# Shaping a minibinder against a LytTR-type domain

The target was an HTH LytTR-type domain-containing protein from Bacteroidales, possibly a single domain of the full protein.

Target sequence: MPRLCINSRDELIIIDLEKVAYLRAQGNYTEVMYIEGQSLLLTLGLSRLETMIRDSMPKDRPGIFARMGRSLIINQRYLTRISVLNQKLTLSDRGKNAYSLSVPKDLLKGYKKAIAQAFASSAK

The binder was a helical minibinder of 90 residues.

Starting sequence: DPGLSPKEREEISLAKGAINLAAIHVLETAESSKQVVELVVKFGKGMENFKARRILRKHANKQFDIIAKHVAGDPDALAEVQEAQRELNQ

Here is the predicted structure of the unmutated complex.
Amino acid sequence: MPRLCINSRDELIIIDLEKVAYLRAQGNYTEVMYIEGQSLLLTLGLSRLETMIRDSMPKDRPGIFARMGRSLIINQRYLTRISVLNQKLTLSDRGKNAYSLSVPKDLLKGYKKAIAQAFASSAK
Amino acid sequence: DPGLSPKEREEISLAKGAINLAAIHVLETAESSKQVVELVVKFGKGMENFKARRILRKHANKQFDIIAKHVAGDPDALAEVQEAQRELNQ
Repeated sequence: MPRLCINSRDELIIIDLEKVAYLRAQGNYTEVMYIEGQSLLLTLGLSRLETMIRDSMPKDRPGIFARMGRSLIINQRYLTRISVLNQKLTLSDRGKNAYSLSVPKDLLKGYKKAIAQAFASSAK
Repeated sequence: DPGLSPKEREEISLAKGAINLAAIHVLETAESSKQVVELVVKFGKGMENFKARRILRKHANKQFDIIAKHVAGDPDALAEVQEAQRELNQ
């Protein structure tokens, strides 16, 4: 299980990356939301966390996180729904936990098109 | 990235995400890796910027290298991946 270790002056935080649903920028902080509902705030910017995540993930598998504009990274393994009309993207463990995220319509249209294209050829 | 507009950077980021998801799908289902090639071609049609297309091709090649290592013990699967990767790079 890939783990991100964040070591600061007074605190060490170990994040099980496969359990993360999304990361979201909040000013100078990043909110990390676990799929099971716990969250934490990190004093790191989203772009720096994106690099640290990429460096911590196994290089022998495709990356699971996708950057969604400036303020959001999602774990695509939990992606279950995109609604362009409602401007929502749903992440779920397909059980008790689901998160509906507001995403700008133009990003969602592009992402929906990209995902649909990724699965189009496998229909055969 | 110099030479990319903000809109192009967003499109590249979304395309990389979709390429990764397609690669995960190939690894989990053992379906044809040509899905990745077709995705890169479709994104390329929508991108006028040569640098953007090159970035996506480089990213897709990384995914093919991962898939090839995963299937290296199966000659028929490896041959399919290598053929798809050659098509990507034409």

The site on the target ran from the K59–I64 loop, across the F65–R67 strand and helical residues Q76 and R77, to a largely nonpolar helical face spanning L107 to F119. The binder laid helix 1 along it, with helices 2 and 3 at the edges.

All structures and binding effects described here were inferred by computation, not observed in experiments. Each variant was built on the best design so far, the baseline, and its substitutions were kept only if it became the new baseline.

## 1. E28T

Binder E28, on helix 1, formed a salt bridge with target R77. E28T rendered the binder less potent in the prediction. Threonine found no steady partner, and binder I24 also lost touch with R77. A short, neutral side chain presumably could not replace the charge pair.

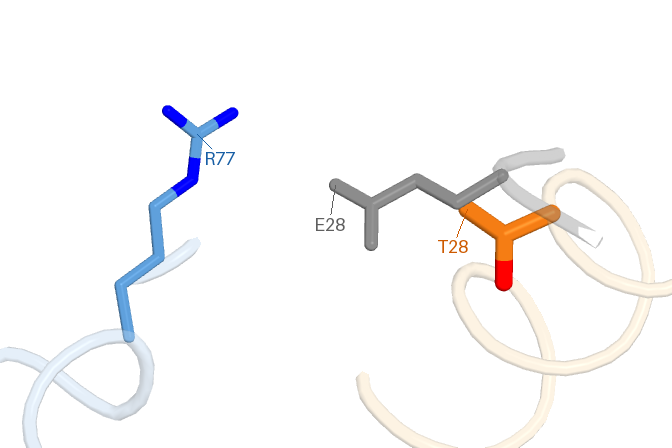
E28T near target R77, with the old side chain gray, the new one orange and target residues blue. Dashes in these pictures mark polar contacts in a single prediction; the description keeps to bonds found in a majority of the models.

## 2. N20L and Q63F

Binder N20, on helix 1, hydrogen-bonded to the backbone of target G63, while binder Q63, on helix 3, grazed target P62. With both substitutions made, the binder was expected to grip far more loosely than the baseline. No reliable pose emerged. Leucine cannot make that hydrogen bond and phenylalanine adds bulk, but their effects could not be separated.

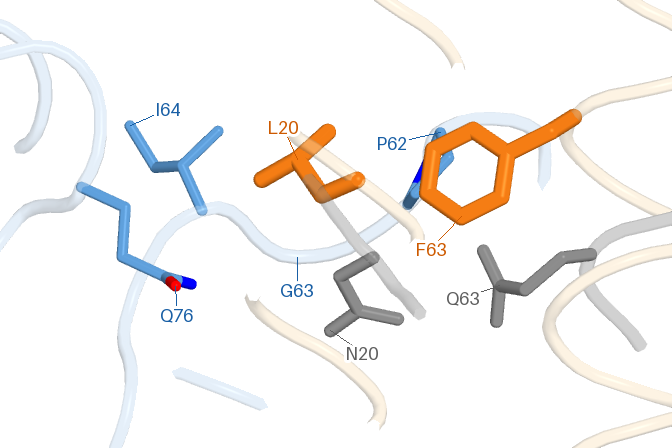
N20L and Q63F near target P62, G63, I64 and Q76.

## 3. L14K and N20Y

Binder L14, on helix 1, rested against target G110 and Y111, and N20 against target G63. In this variant, predicted recognition of the target was much poorer. The complex could not be modelled with confidence. A charge on a nonpolar patch or a large ring against the loop could each have been responsible.

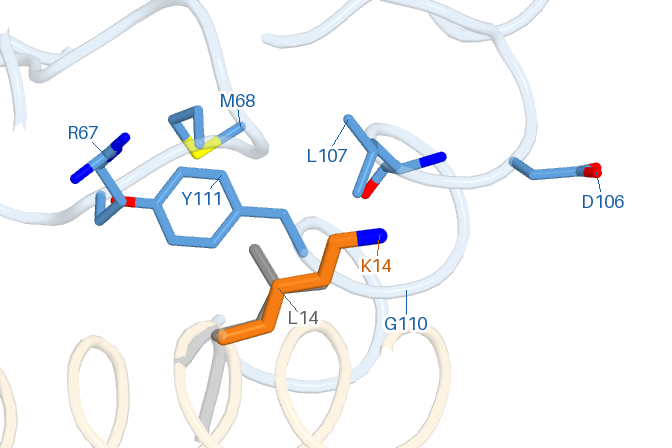
L14K, with the variant laid onto the earlier pose, near target L107, G110 and Y111.

## 4. G17S

Binder G17, on helix 1, hydrogen-bonded through its backbone to target Q76. G17S gave a gain in computed affinity and became the baseline.

Serine kept that bond and added packing on target A66. Binder L14 now reached target L107 and binder Q35 reached target S121, although N20 lost its hydrogen bond and binder I66 lost target P62. The small side chain probably filled space that glycine had left empty, and may also have steadied the helix.

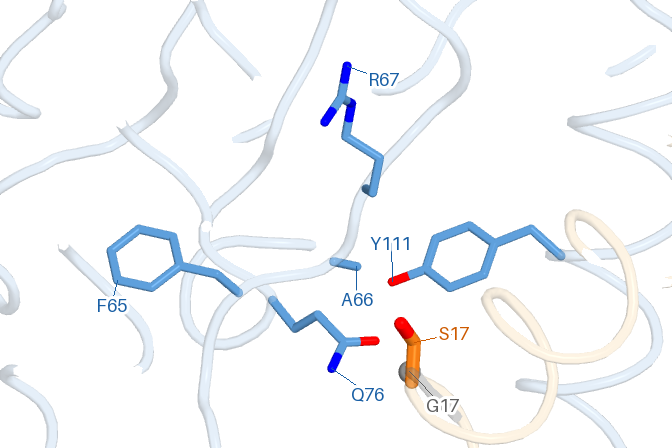
G17S near target F65, A66, R67 and Q76.

## 5. S13E and I24D

On helix 1, binder S13 brushed target R67, and I24 lay against target P62 and I64. The pair rendered the binder less potent in the model. E13 made no lasting contact. D24 kept P62 and formed salt bridges with target R61 and R77, but lost I64. The new charge pairs may not have repaid the cost of desolvating a carboxylate, though S13E could also have contributed.

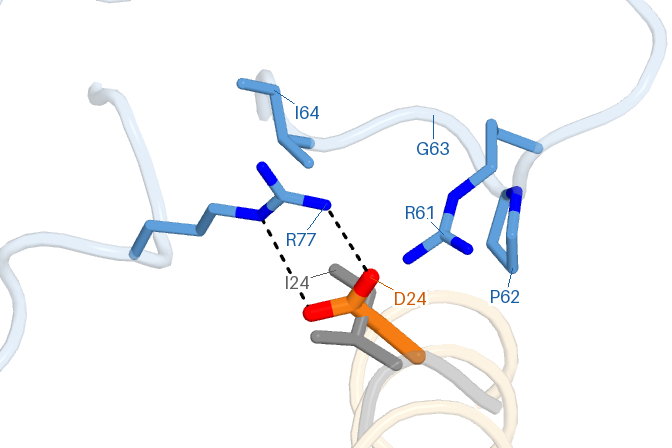
I24D near target R61, P62, I64 and R77.

## 6. S17N

Binder S17 touched target A66 and held the backbone bond to target Q76. Once S17N was made, the predicted grip was about as tight as the baseline's. Asparagine kept both interactions and also packed on Q76, while binder H25 lost target F119. Gain and loss may have cancelled, and serine stayed.

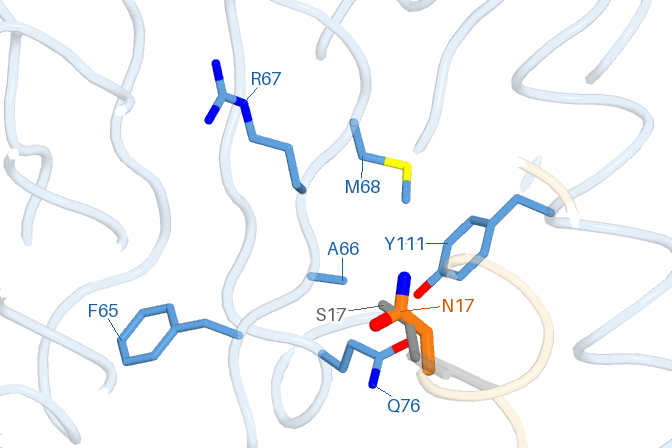
S17N near target A66, R67 and Q76.

## 7. A18N

Binder A18, on helix 1, sat against target A114 and I115. In the A18N variant, modelled recognition was far poorer. No trustworthy pose was found, which suggested that a larger, polar side chain did not fit this close, nonpolar contact.

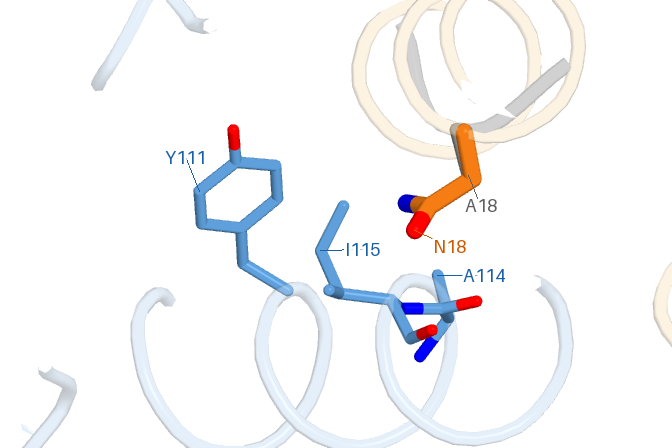
A18N, with the variant laid onto the earlier pose, near target Y111, A114 and I115.

## 8. I24L

Binder I24 packed against target P62 and I64. I24L brought essentially no change in predicted affinity. Leucine held P62 but not I64, so a similar aliphatic side chain apparently sufficed. The baseline kept isoleucine.

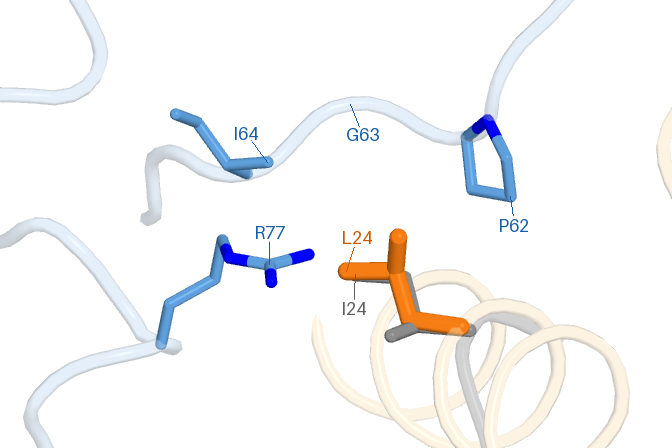
I24L near target P62, G63, I64 and R77.

## 9. E28F and S32H

Binder E28 paired with target R77, whereas S32, in a binder loop, had no stable contact. Together the substitutions were predicted to render the binder much less potent. F28 engaged nothing steadily, H32 only skimmed target S122, and binder Q35 left target S121. As with E28T, the missing salt bridge was a likely contributor, though S32H was never tested alone.

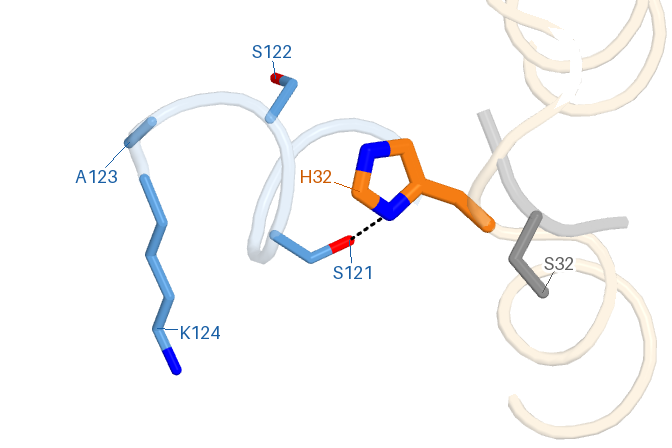
S32H near target S121, S122, A123 and K124.

## 10. L14F and A18L

Binder L14 covered target L107, G110 and Y111, and A18 met target A114 and I115. With both enlarged, the binder was expected to hold the target far more loosely. F14 lost L107, and L18 traded I115 for Y111. Binder E31 gained target S122 and binder K42 hydrogen-bonded to target Q117, but the added bulk probably kept helix 1 from seating well.

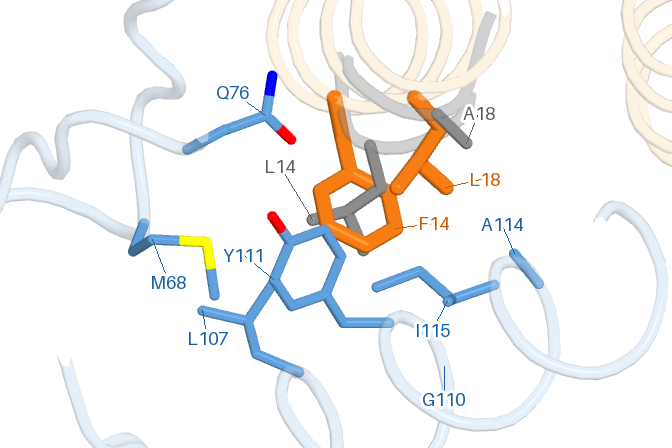
L14F and A18L near target L107, G110, Y111, A114 and I115.

## 11. A18F

Here only binder A18, which faced target A114 and I115, was replaced. Computed recognition of the target was much poorer. The ring lay on target G110, Y111 and A114, apparently displacing binder L14 from G110 and Y111. Binder L21 lost target F119, and binder K42 came close to the like-charged target K113. Position 18 seemed to have little room, even for a hydrophobic residue.

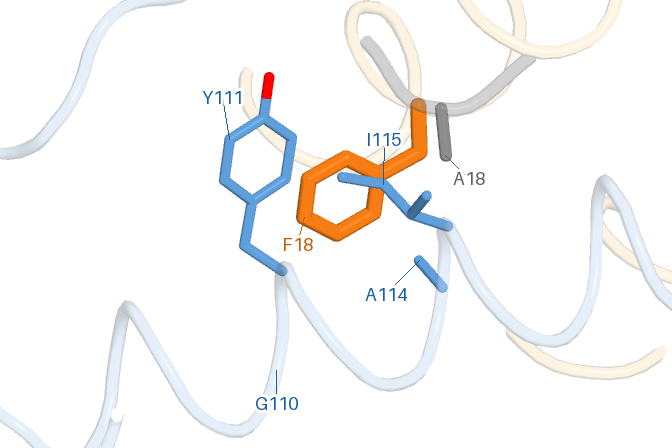
A18F near target G110, Y111, A114 and I115.

## 12. S17T and Q35H

Binder S17 contacted target A66 and Q76, and Q35, on helix 2, touched target S121. The variant showed a large loss in predicted affinity. H35 added hydrogen bonds to the backbone of target Q117 and A118. T17 packed on A66 and Q76 but lost the backbone bond, and binder L21 lost target F119. Since asparagine had been tolerated at 17, threonine's branching was a likelier problem than its size, if H35 was not the cause.

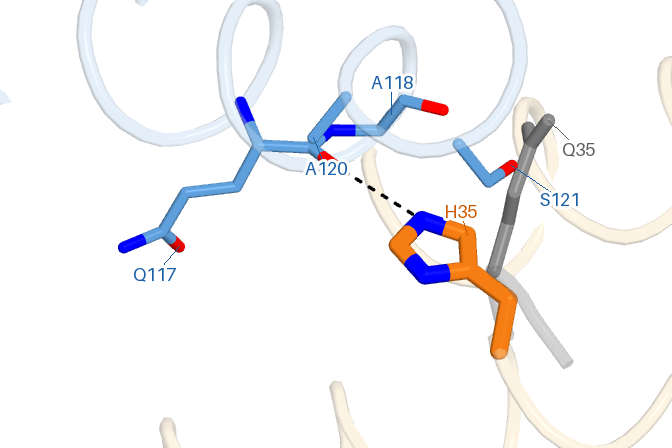
Q35H near target Q117, A118, A120 and S121.

## 13. A18V and N20L

Binder A18 lay on target A114 and I115, and N20 on target G63. The substitutions rendered the binder less potent by prediction. V18 kept both partners and added target Y111, L20 stayed on G63, and binder Q35 lost target S121. The contacts offered no clear explanation, although mild crowding would fit the other results at 18.

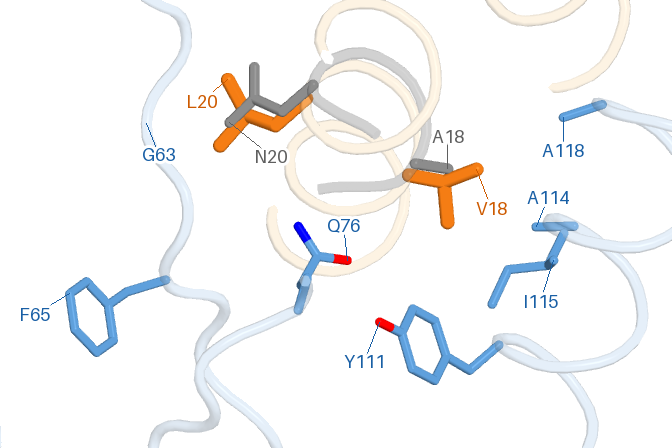
A18V and N20L near target G63, Y111, A114 and I115.

## 14. K42S and N49K

In the baseline, neither K42 nor N49, both on binder helix 2, touched the target steadily. Once both were replaced, the binder was predicted to grip far more tightly, and this variant became the baseline, with S17 retained.

S42 packed on target S121 and K49 on target Q117. Binder A22 gained target A118 and F119, and binder M47 gained A118, while binder Q35 and F43 lost target S121 and A114, respectively. Helix 2 seemed to settle more favorably against the end of the target helix, but neither substitution could be credited alone.

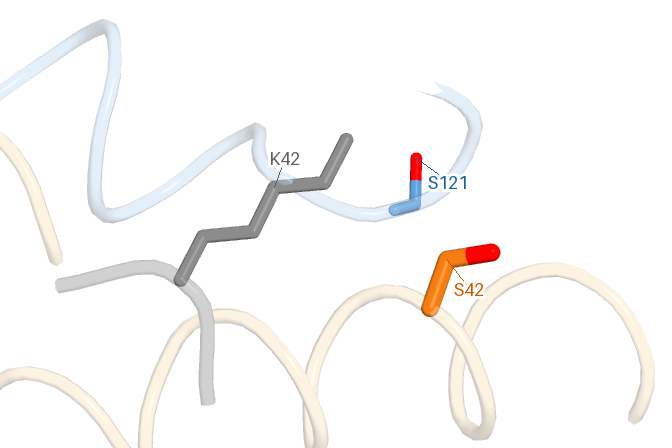
K42S near target S121, with the old binder laid onto the new pose.

## 15. K49H and V81T

Binder K49 leaned on target Q117, while V81, on helix 4, had no steady target contact. In this variant, predicted recognition was far poorer. Neither new residue engaged the target, and the pose shifted. Helix 2 made other contacts, but binder A18, A22 and M47 lost target I115, F119 and A118, respectively. Lysine's reach may have mattered, though V81T could have acted through the fold.

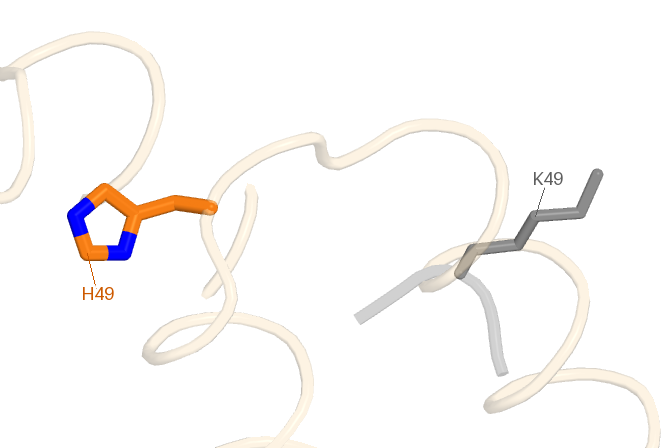
K49H, with the old binder laid onto the new pose and no target residue close enough to draw.

## 16. A15V and G46Q

Binder A15, on helix 1, grazed target A114, and G46, on helix 2, lay just within reach of target Q117, A118 and A120. The pair produced a large loss in computed affinity. V15 had no steady contact, and Q46 hydrogen-bonded to target K113. Binder A22 and M47 both came off target A118, and A22 off F119 too. Added bulk at either position may have blocked the close approach.

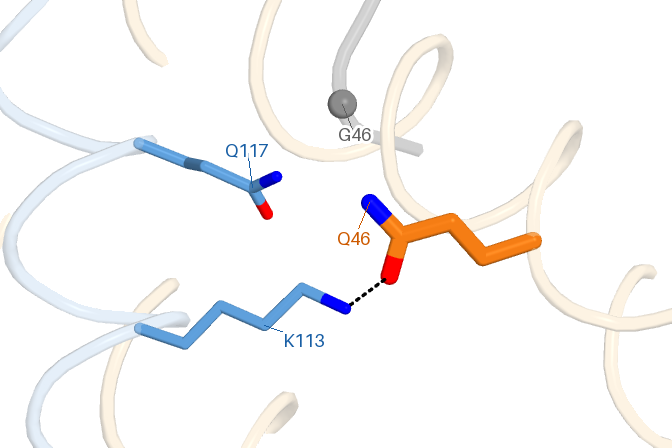
G46Q near target K113 and Q117, with the old binder laid onto the new pose.

## 17. A22E

Binder A22, on helix 1, packed against target A118 and F119. A22E was predicted to render the binder less potent. Glutamate kept the same neighbors, so the likely cost was an unpaired charge against a nonpolar surface.

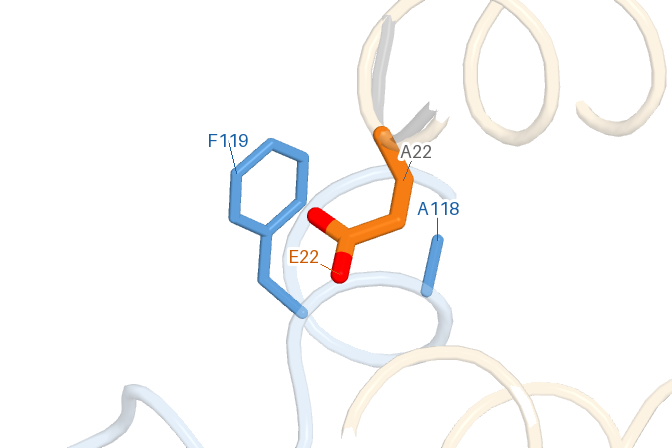
A22E near target A118 and F119.

## 18. L14D and F50W

Binder L14 covered target L107, G110 and Y111, and F50, on helix 2, covered target A114, Q117 and A118. With both substituted, the modelled grip was looser than the baseline's. The pose shifted, and W50 lost steady contact. D14 kept only Y111, adding a hydrogen bond to its backbone. Binder S17, L21 and A22 also lost packing. Either substitution could have loosened the nonpolar fit.

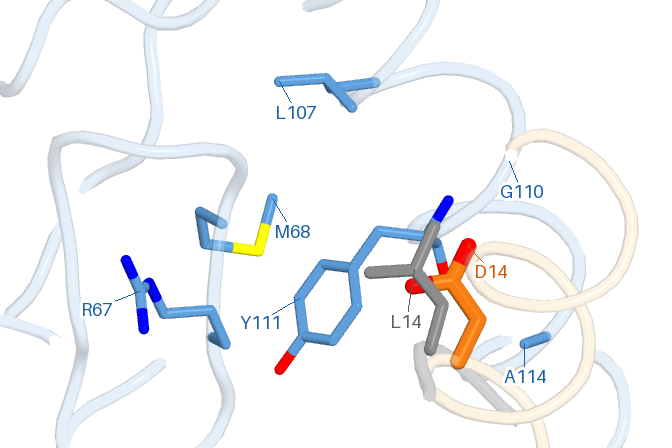
L14D near target L107, G110, Y111 and A114.

## 19. L14F and M47S

Binder L14 sat on target L107, G110 and Y111, and M47, on helix 2, on target A118. Predicted recognition by this variant was much poorer. F14 kept those partners and added target M68, but S47 made no steady contact. Binder A22 lost target A118 and F119, and binder K49 lost target Q117. The losses clustered near position 47, hinting at the missing methionine, although L14F had also appeared in another poor variant.

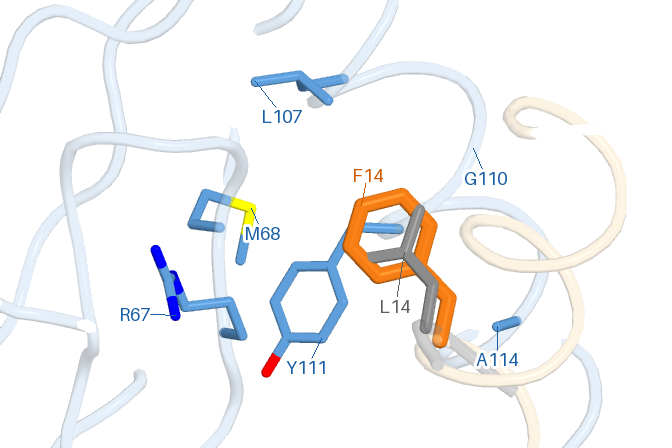
L14F near target M68, L107, G110 and Y111.

## The final design

The best design was variant 14, carrying G17S, K42S and N49K. It was predicted to bind far better than the starting design, with a confidently modelled interface.

Final sequence: DPGLSPKEREEISLAKSAINLAAIHVLETAESSKQVVELVVSFGKGMEKFKARRILRKHANKQFDIIAKHVAGDPDALAEVQEAQRELNQ

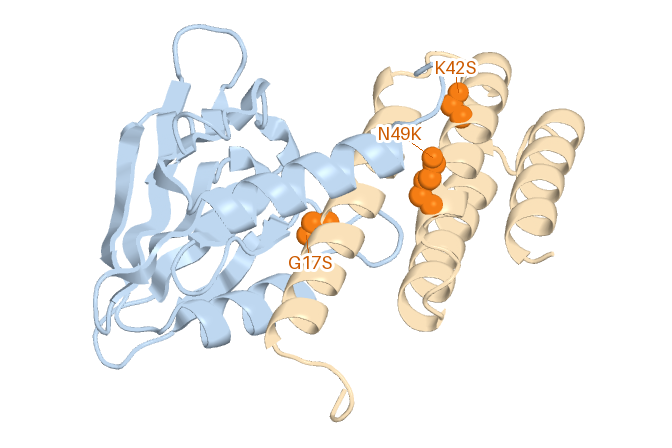
The final complex, with the target pale blue, the binder pale orange and the side chains that differ from the start as orange spheres.

## What this target wants

The predictions favored a closely seated helix 1 with nonpolar side chains of the appropriate size: leucine at binder position 14 over target L107, G110 and Y111, alanine at 18 against target A114 and I115, and alanine at 22 against target A118 and F119. Binder L21, never varied, bridged target Q76, I115 and F119. Position 17 suited serine or asparagine, with the backbone bond to target Q76 intact. Position 24 accepted isoleucine or leucine on target P62, and 28 favored glutamate opposite target R77.

On helix 2, the predictions favored S42 and K49 together, with G46 left small and M47 and F50 packed around target A118, though all this evidence came from paired substitutions.

They argued against enlarging position 18, placing charge on the nonpolar face and giving up the R77 salt bridge. New hydrogen bonds or charge pairs did not rescue variants that lost close packing.